Tuning a nanobody against an ACT domain protein

The starting design was a nanobody modelled against an ACT domain-containing protein from Pelorhabdus rhamnosifermentans, with its CDR3 lying along a strand of the target.

Target sequence: MKEQLCMIVENQPNVLLRVFRLLARYGLNVDSLSVISTPDRRLLEITLIAEEESVNQQLVKMLHKLIEVVEVKLTGNQVFQKI

Starting nanobody: EVQLQASGGGLVQAGGSLRLSCAASGRTSNLLLTAWFRQAPGKEREFVTAIGLSDGWTSYTDSVKGRFTISRDNAKNTVYLEMNSLKPEDTAVYYCATGRTVSKYKPYDESKYEYWGQGTQVTVSS

The predicted pose of the binder on its target:
């Protein structure tokens, strides 16, 4: 079963490195990953799809604790196509 | 599908205490945030408090800070609201709501909450 994780993140230097370091620590087998900036470039919208069992409450907890992470959403019943 | 059951309301004198419960059932594993809202007769529904289900992060509206405490028991899929030093202006129907989004800035935004309980009445007499 696949899970979709969406994040809204402040677009600060090295923020993607910090986010991806956490994702790597939890060993996600990522099927897809997109990063799209908002028009004003203040925020990044990060969407990833991975195996449901690898996306858990502990990962969400750690991501939400990052100062740049504004919002975390789990949408496992939706299918998104990349642009 | 998620169902919420809010309970624990009642009639209490000013200065009294109540404990509300919000029990979740169904597909609860992806729930990230639970909140309490309240609606007094003739008024718009307003945010009271929220708790992050993964990290225990909390937010309170100013009028209840120091008097209300939100907590969670993830093993029971239940969120509690301890209400102390109750005032007549706390009289309302209290609704719990939950969803698969946690946000640091706008926990009061009702659109973040996908599932809503039926509410429980709290009446505080003077």
């Amino acid at each position: 079963m696949k899970e979709q994780l969406c994040m809204i993140v402040e677009n600060q230097p090295n923020v993607l490195l910090r986010v991806f370091r956490l994702l790597a620590r939890y060993g996600l087998n990522v099927d897809s990953l997109s990063v799209i900036s908002t028009p004003d470039r203040r925020l990044l919208e990060i969407t990833l799809i991975a195996e449901e069992e690898s996306v858990n409450q502990q990962l969400v907890k750690m991501l939400h604790k990052l100062i740049e992470v504004v919002e975390v959403k789990l949408t496992g019943n939706q299918v998104f196509q990349k642009i | 599908e998620v169902q919420l059951q809010a309970s624990g309301g009642g009639l209490v004198q000013a200065g009294g205490s109540l404990r509300l419960s919000c029990a979740a059932s169904g597909r609860t594993s992806n729930l990230l945030l639970t909140a309490w809202f309240r609606q007094a007769p003739g008024k718009e529904r307003e945010f009271v408090t929220a708790i992050g289900l993964s990290d225990g992060w909390t937010s309170y509206t100013d009028s209840v800070k120091g008097r209300f405490t939100i907590s969670r028991d993830n093993a029971k899929n239940t969120v509690y609201l301890e209400m102390n030093s109750l005032k007549p202006e706390d009289t309302a129907v209290y609704y719990c709501a939950t969803g698969r989004t946690v946000s640091k800035y706008k926990p009061y935004d009702e659109s973040k909450y996908e599932y809503w309980g039926q509410g429980t009445q709290v009446t505080v007499s003077s």

All structures and binding outcomes here were computed, and none was measured. Numbering runs sequentially along each chain and follows no antibody scheme.

In CDR3, Arg100, Val102 and Lys104 paired backbone to backbone with the target's Leu74, Val72 and Val70, while Lys112 formed a salt bridge with its Glu71. CDR1 and CDR2 reached a neighboring target helix at Gln57, Val60, Lys61 and His64. Each candidate was built on the best design so far, the incumbent, and compared with it.

Arg27Lys + Leu32Arg was disfavored by the calculation. In CDR1, Arg27 had no stable contact, but Leu32 rested on the target's Val60 and Leu74. The candidate could not be placed reliably, perhaps because a charge suited that greasy patch poorly.

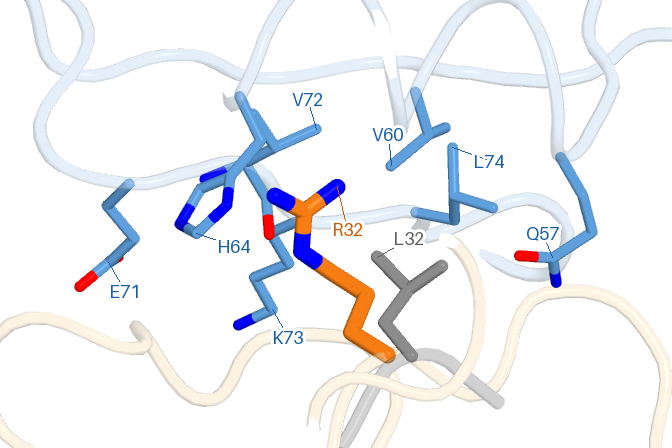
Leu32Arg laid onto the incumbent's pose near target Val60 and Leu74, with the old side chain gray, the new one orange and target residues blue. Only one of the repeated predictions is pictured each time, with dashes for its possible hydrogen bonds; the text follows the consensus of the predictions, so the two can differ.

Predicted affinity decreased with Ser29Asn + Leu32Phe + Lys112Arg. The original residues had supplied a backbone hydrogen bond to target Gln57, the hydrophobic contact and the Glu71 salt bridge. Each replacement kept similar chemistry but added bulk. No dependable pose emerged, and the cause could not be assigned.

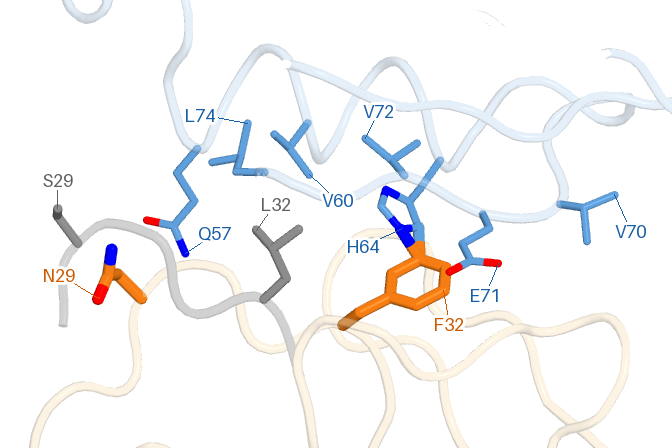
Leu32Phe and Ser29Asn near target Gln57, Val60 and Leu74.

Leu33Arg + Asp55Ser + Val102Ile was expected to reduce affinity. Leu33 had no lasting contact, whereas Asp55 in CDR2 lay against target Lys61 and hydrogen-bonded to His64, and Val102 touched His64 and Val72. Lost charge or crowding might have mattered, but the binding mode was uncertain.

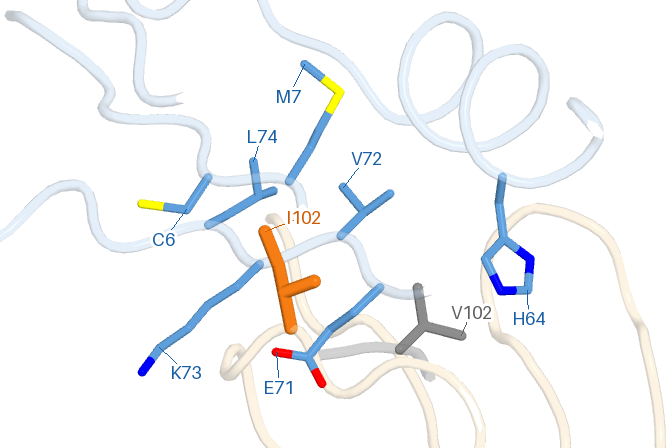
Val102Ile laid onto the incumbent's pose near target His64 and Val72.

Arg27Trp left predicted affinity essentially unchanged. The tryptophan only grazed target Glu52, suggesting a peripheral position, and the starting design stayed.

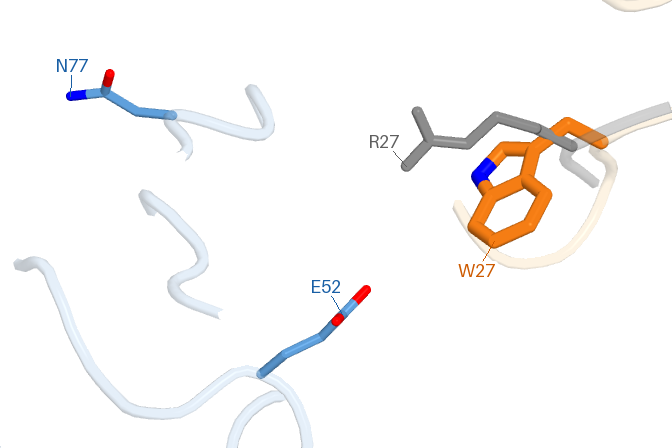
Arg27Trp near target Glu52 and Asn77.

The calculation disfavored Lys104Tyr. Besides pairing with the strand, the lysine had hydrogen-bonded to the backbone of target His64, Leu66 and Val69, where the helix gives way to a loop. No reliable pose remained. A compact ammonium group can donate to several carbonyls at once, which tyrosine cannot.

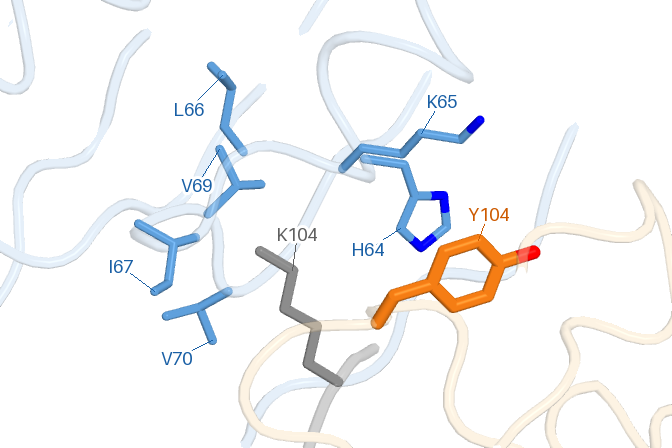
Lys104Tyr near target His64, Leu66 and Val69.

Leu32Ser + Lys104Arg also decreased predicted affinity and left the placement unresolved. Serine offered little to the target's Val60 and Leu74, and arginine's broad tip may have fitted the lysine site badly despite keeping the charge. Either could have been responsible.

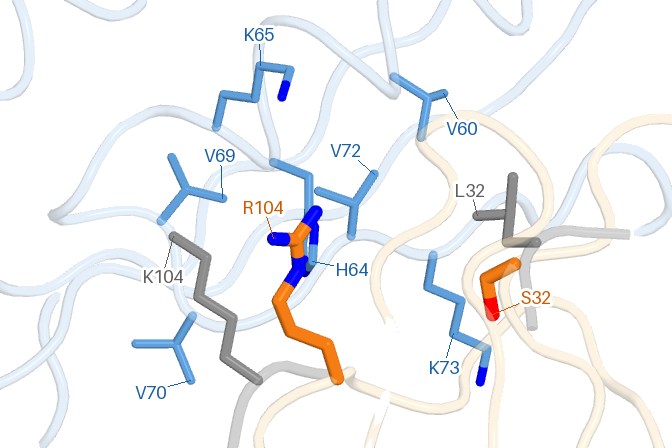
Lys104Arg and Leu32Ser laid onto the incumbent's pose near target Val60, His64 and Val69.

Asn30Arg was expected to enhance affinity and became the incumbent. In CDR1, asparagine had hydrogen-bonded to target Glu3. Arginine formed salt bridges with both Glu3 and Glu52 while still touching Leu74. Matching this acidic pair apparently outweighed the loss of packing between the nanobody's Val102 and target Val72.

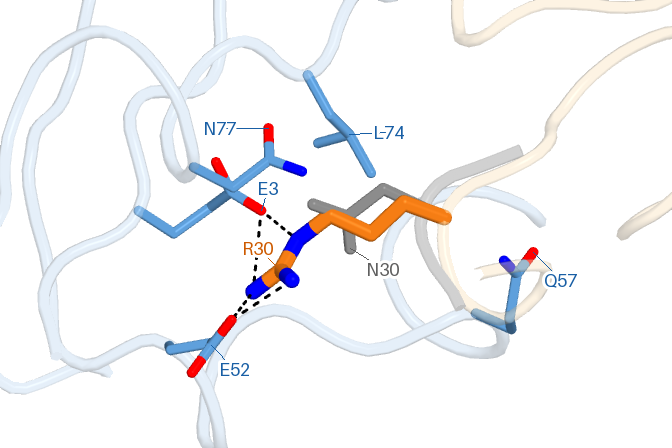
Asn30Arg near target Glu3, Glu52 and Leu74.

With Arg100Ile, predicted affinity decreased. Isoleucine kept the backbone pairing with target Leu74 and added packing against Lys73, Leu74 and Thr75, while the nanobody's Leu32 and Val102 also gained contacts. These extra contacts did not explain the decline.

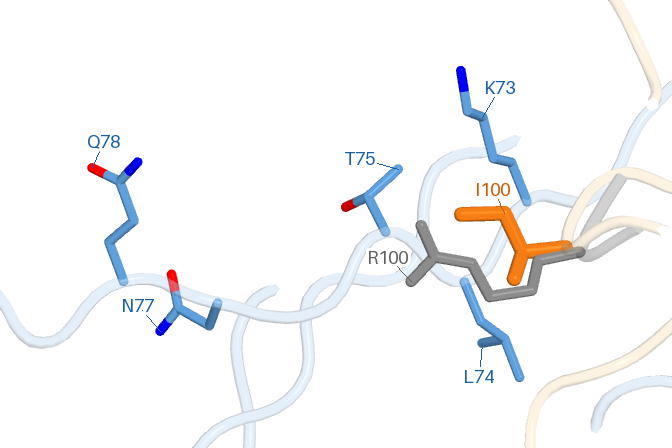
Arg100Ile near target Lys73, Leu74 and Thr75.

Ser54Asp + Lys104Tyr was strongly disfavored, with no trustworthy pose. Ser54 in CDR2 had rested against the target's Gln57 and Lys61. Removing Lys104's hydrogen bonds had already proved costly in the calculation, so the aspartate's own effect remained unclear.

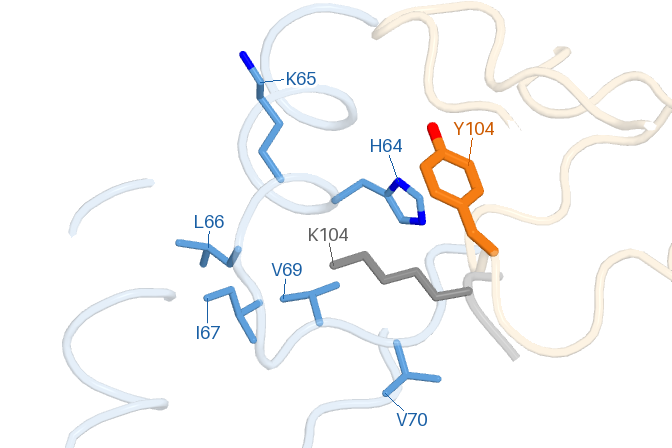
Lys104Tyr laid onto the incumbent's pose near target His64, Leu66 and Val69.

Tyr105Arg increased predicted affinity and was carried forward. In the incumbent, this CDR3 tyrosine hydrogen-bonded to target Glu10 and leaned on Val70. Arginine kept the packing and turned the hydrogen bond into a salt bridge, the likely source of the gain. Nearby, the nanobody's Val102 regained target Val72, and its Asp55 settled against His64.

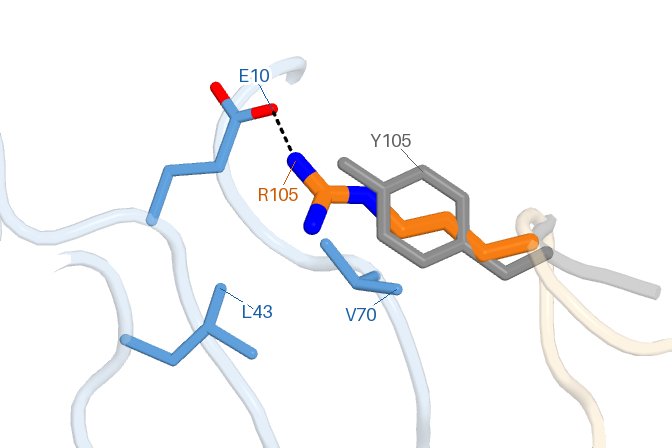
Tyr105Arg near target Glu10 and Val70.

Ser29Leu + Thr101His was expected to reduce affinity sharply. Ser29 had made its backbone bond to target Gln57, and Thr101 had sat against Glu71 and Lys73 on the strand. Larger side chains may have crowded either site, though no reliable pose was available to show it.

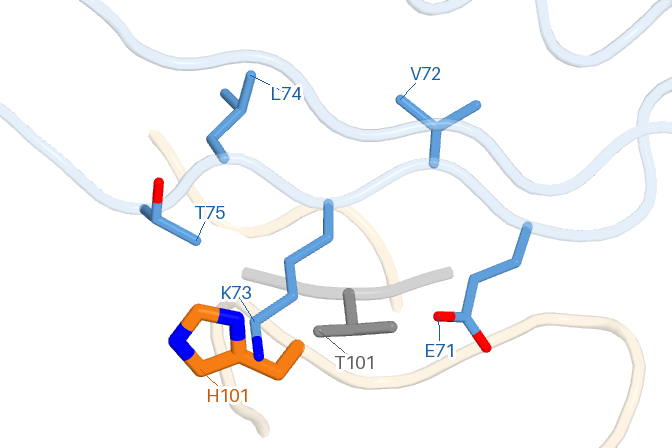
Thr101His laid onto the incumbent's pose near target Glu71 and Lys73.

The calculation favored Gly52Ala + Arg100His + Ser103Thr, and all three substitutions entered the incumbent. The new CDR2 alanine only brushed target His64. Histidine kept the pairing and packing with Leu74 but left Thr75, and threonine stayed against Glu71 without serine's hydrogen bond. The nanobody's Arg105 gained packing on Glu10, while other contacts lapsed, including Arg30's bridge to target Glu52. These changes gave no clear explanation, and no single substitution could be credited.

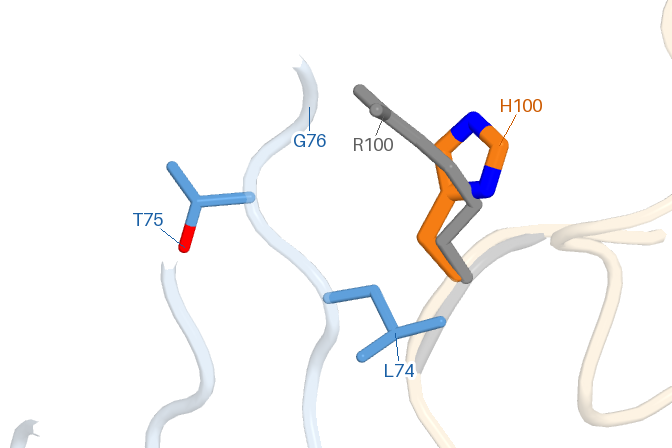
Arg100His near target Leu74, Thr75 and Gly76.

Predicted affinity fell steeply with Arg30Tyr. Tyrosine hydrogen-bonded to and packed against target Glu3 and Glu52, but the salt bridge to Glu3 was gone, as was Arg105's packing on target Glu10. Since arginine had also outperformed neutral asparagine, charge seemed to matter more here than contact area.

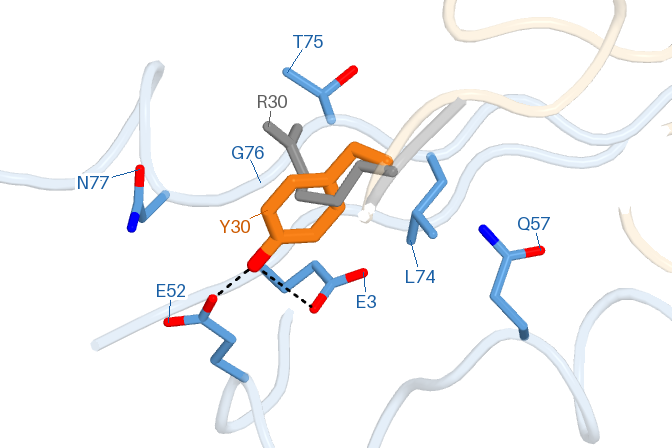
Arg30Tyr near target Glu3, Glu52 and Leu74.

Asp55Ser + Thr103Leu was heavily disfavored and yielded no settled binding mode. It removed an acid beside target Lys61 and His64 and put a greasy side chain where threonine had met Glu71. Both were plausible costs, but neither was tested alone.

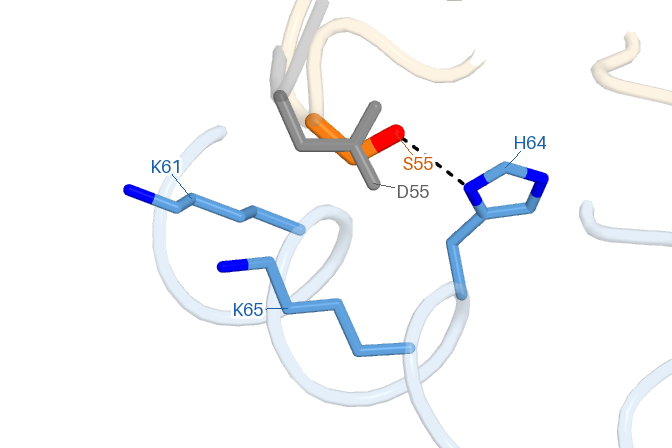
Asp55Ser near target Lys61, His64 and Lys65.

A large decrease in predicted affinity followed Leu32Gln + Ser54Arg + Val102Tyr. The candidate made the Val60 and Leu74 contact polar, put a positive charge where serine had touched target Lys61, and enlarged the residue against His64 and Val72. Without a dependable pose, these possible penalties could not be separated.

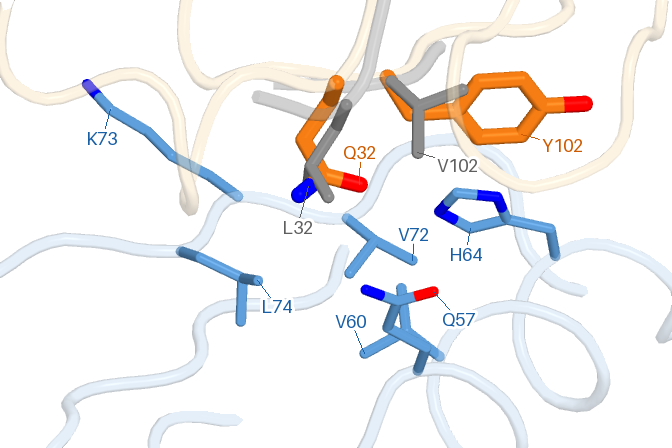
Val102Tyr and Leu32Gln near target Val60, His64, Val72 and Leu74.

Leu33Gln + Trp57Ser was expected to enhance affinity, and both substitutions were kept. Position 33 made no stable target contact before or after. The CDR2 tryptophan had packed against target His64, which serine scarcely reached. The contacts did not account for the gain, though an indirect effect on the loops was possible.

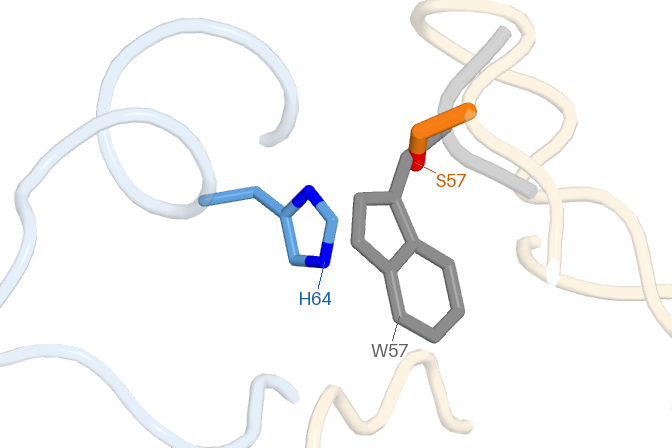
Trp57Ser near target His64.

Leu32Lys + Arg105Gln greatly decreased predicted affinity, and the candidate could not be placed with confidence. It introduced a charge at the target's Val60 and Leu74 patch and removed the one bridging Glu10, either of which might have weakened the interface.

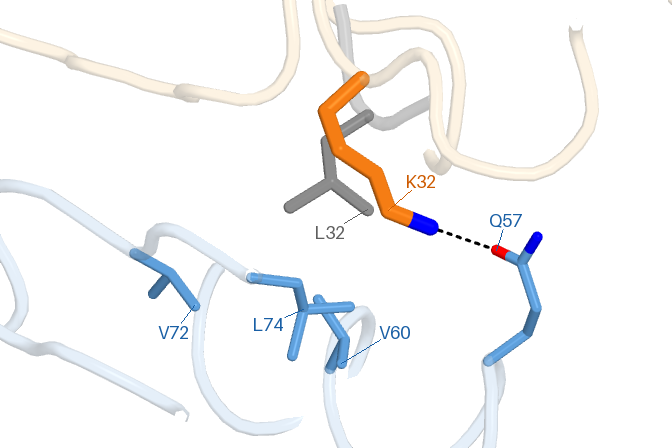
Leu32Lys near target Val60, Val72 and Leu74.

The best design overall carried Asn30Arg + Leu33Gln + Gly52Ala + Trp57Ser + Arg100His + Ser103Thr + Tyr105Arg. The calculation strongly favored it over the start and modelled its interface with confidence. Arg30 again bridged both target Glu3 and Glu52, and Thr103 hydrogen-bonded to Glu71.

Final nanobody: EVQLQASGGGLVQAGGSLRLSCAASGRTSRLLQTAWFRQAPGKEREFVTAIALSDGSTSYTDSVKGRFTISRDNAKNTVYLEMNSLKPEDTAVYYCATGHTVTKRKPYDESKYEYWGQGTQVTVSS

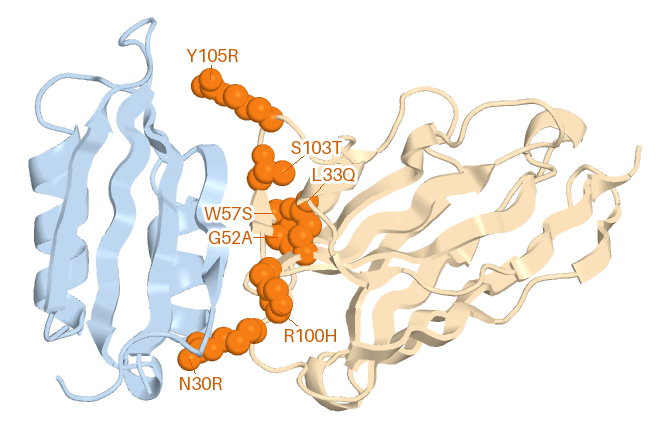
The final complex, with the target pale blue, the nanobody pale orange and side chains that differ from the start as orange spheres.

For this target, the predictions favored a CDR3 paired through positions 100, 102 and 104 with the strand from Val70 to Leu74, flanked by positive charges. The clearest support was for Arg30 facing target Glu3 and Glu52, Arg105 facing Glu10, and Lys104 reaching the backbone at the helix end. Tyrosine was less favored at all three, and isoleucine's extra packing at position 100 did not pay off.

More tentatively, since they were only changed in combinations, the predictions favored keeping Leu32 on the target's Val60 and Leu74, Asp55 beside Lys61 and His64, Lys112 at Glu71, and small side chains at nanobody positions 29, 54 and 101 to 103. Every candidate that replaced Leu32 was disfavored, so that hydrophobic contact appeared best left alone.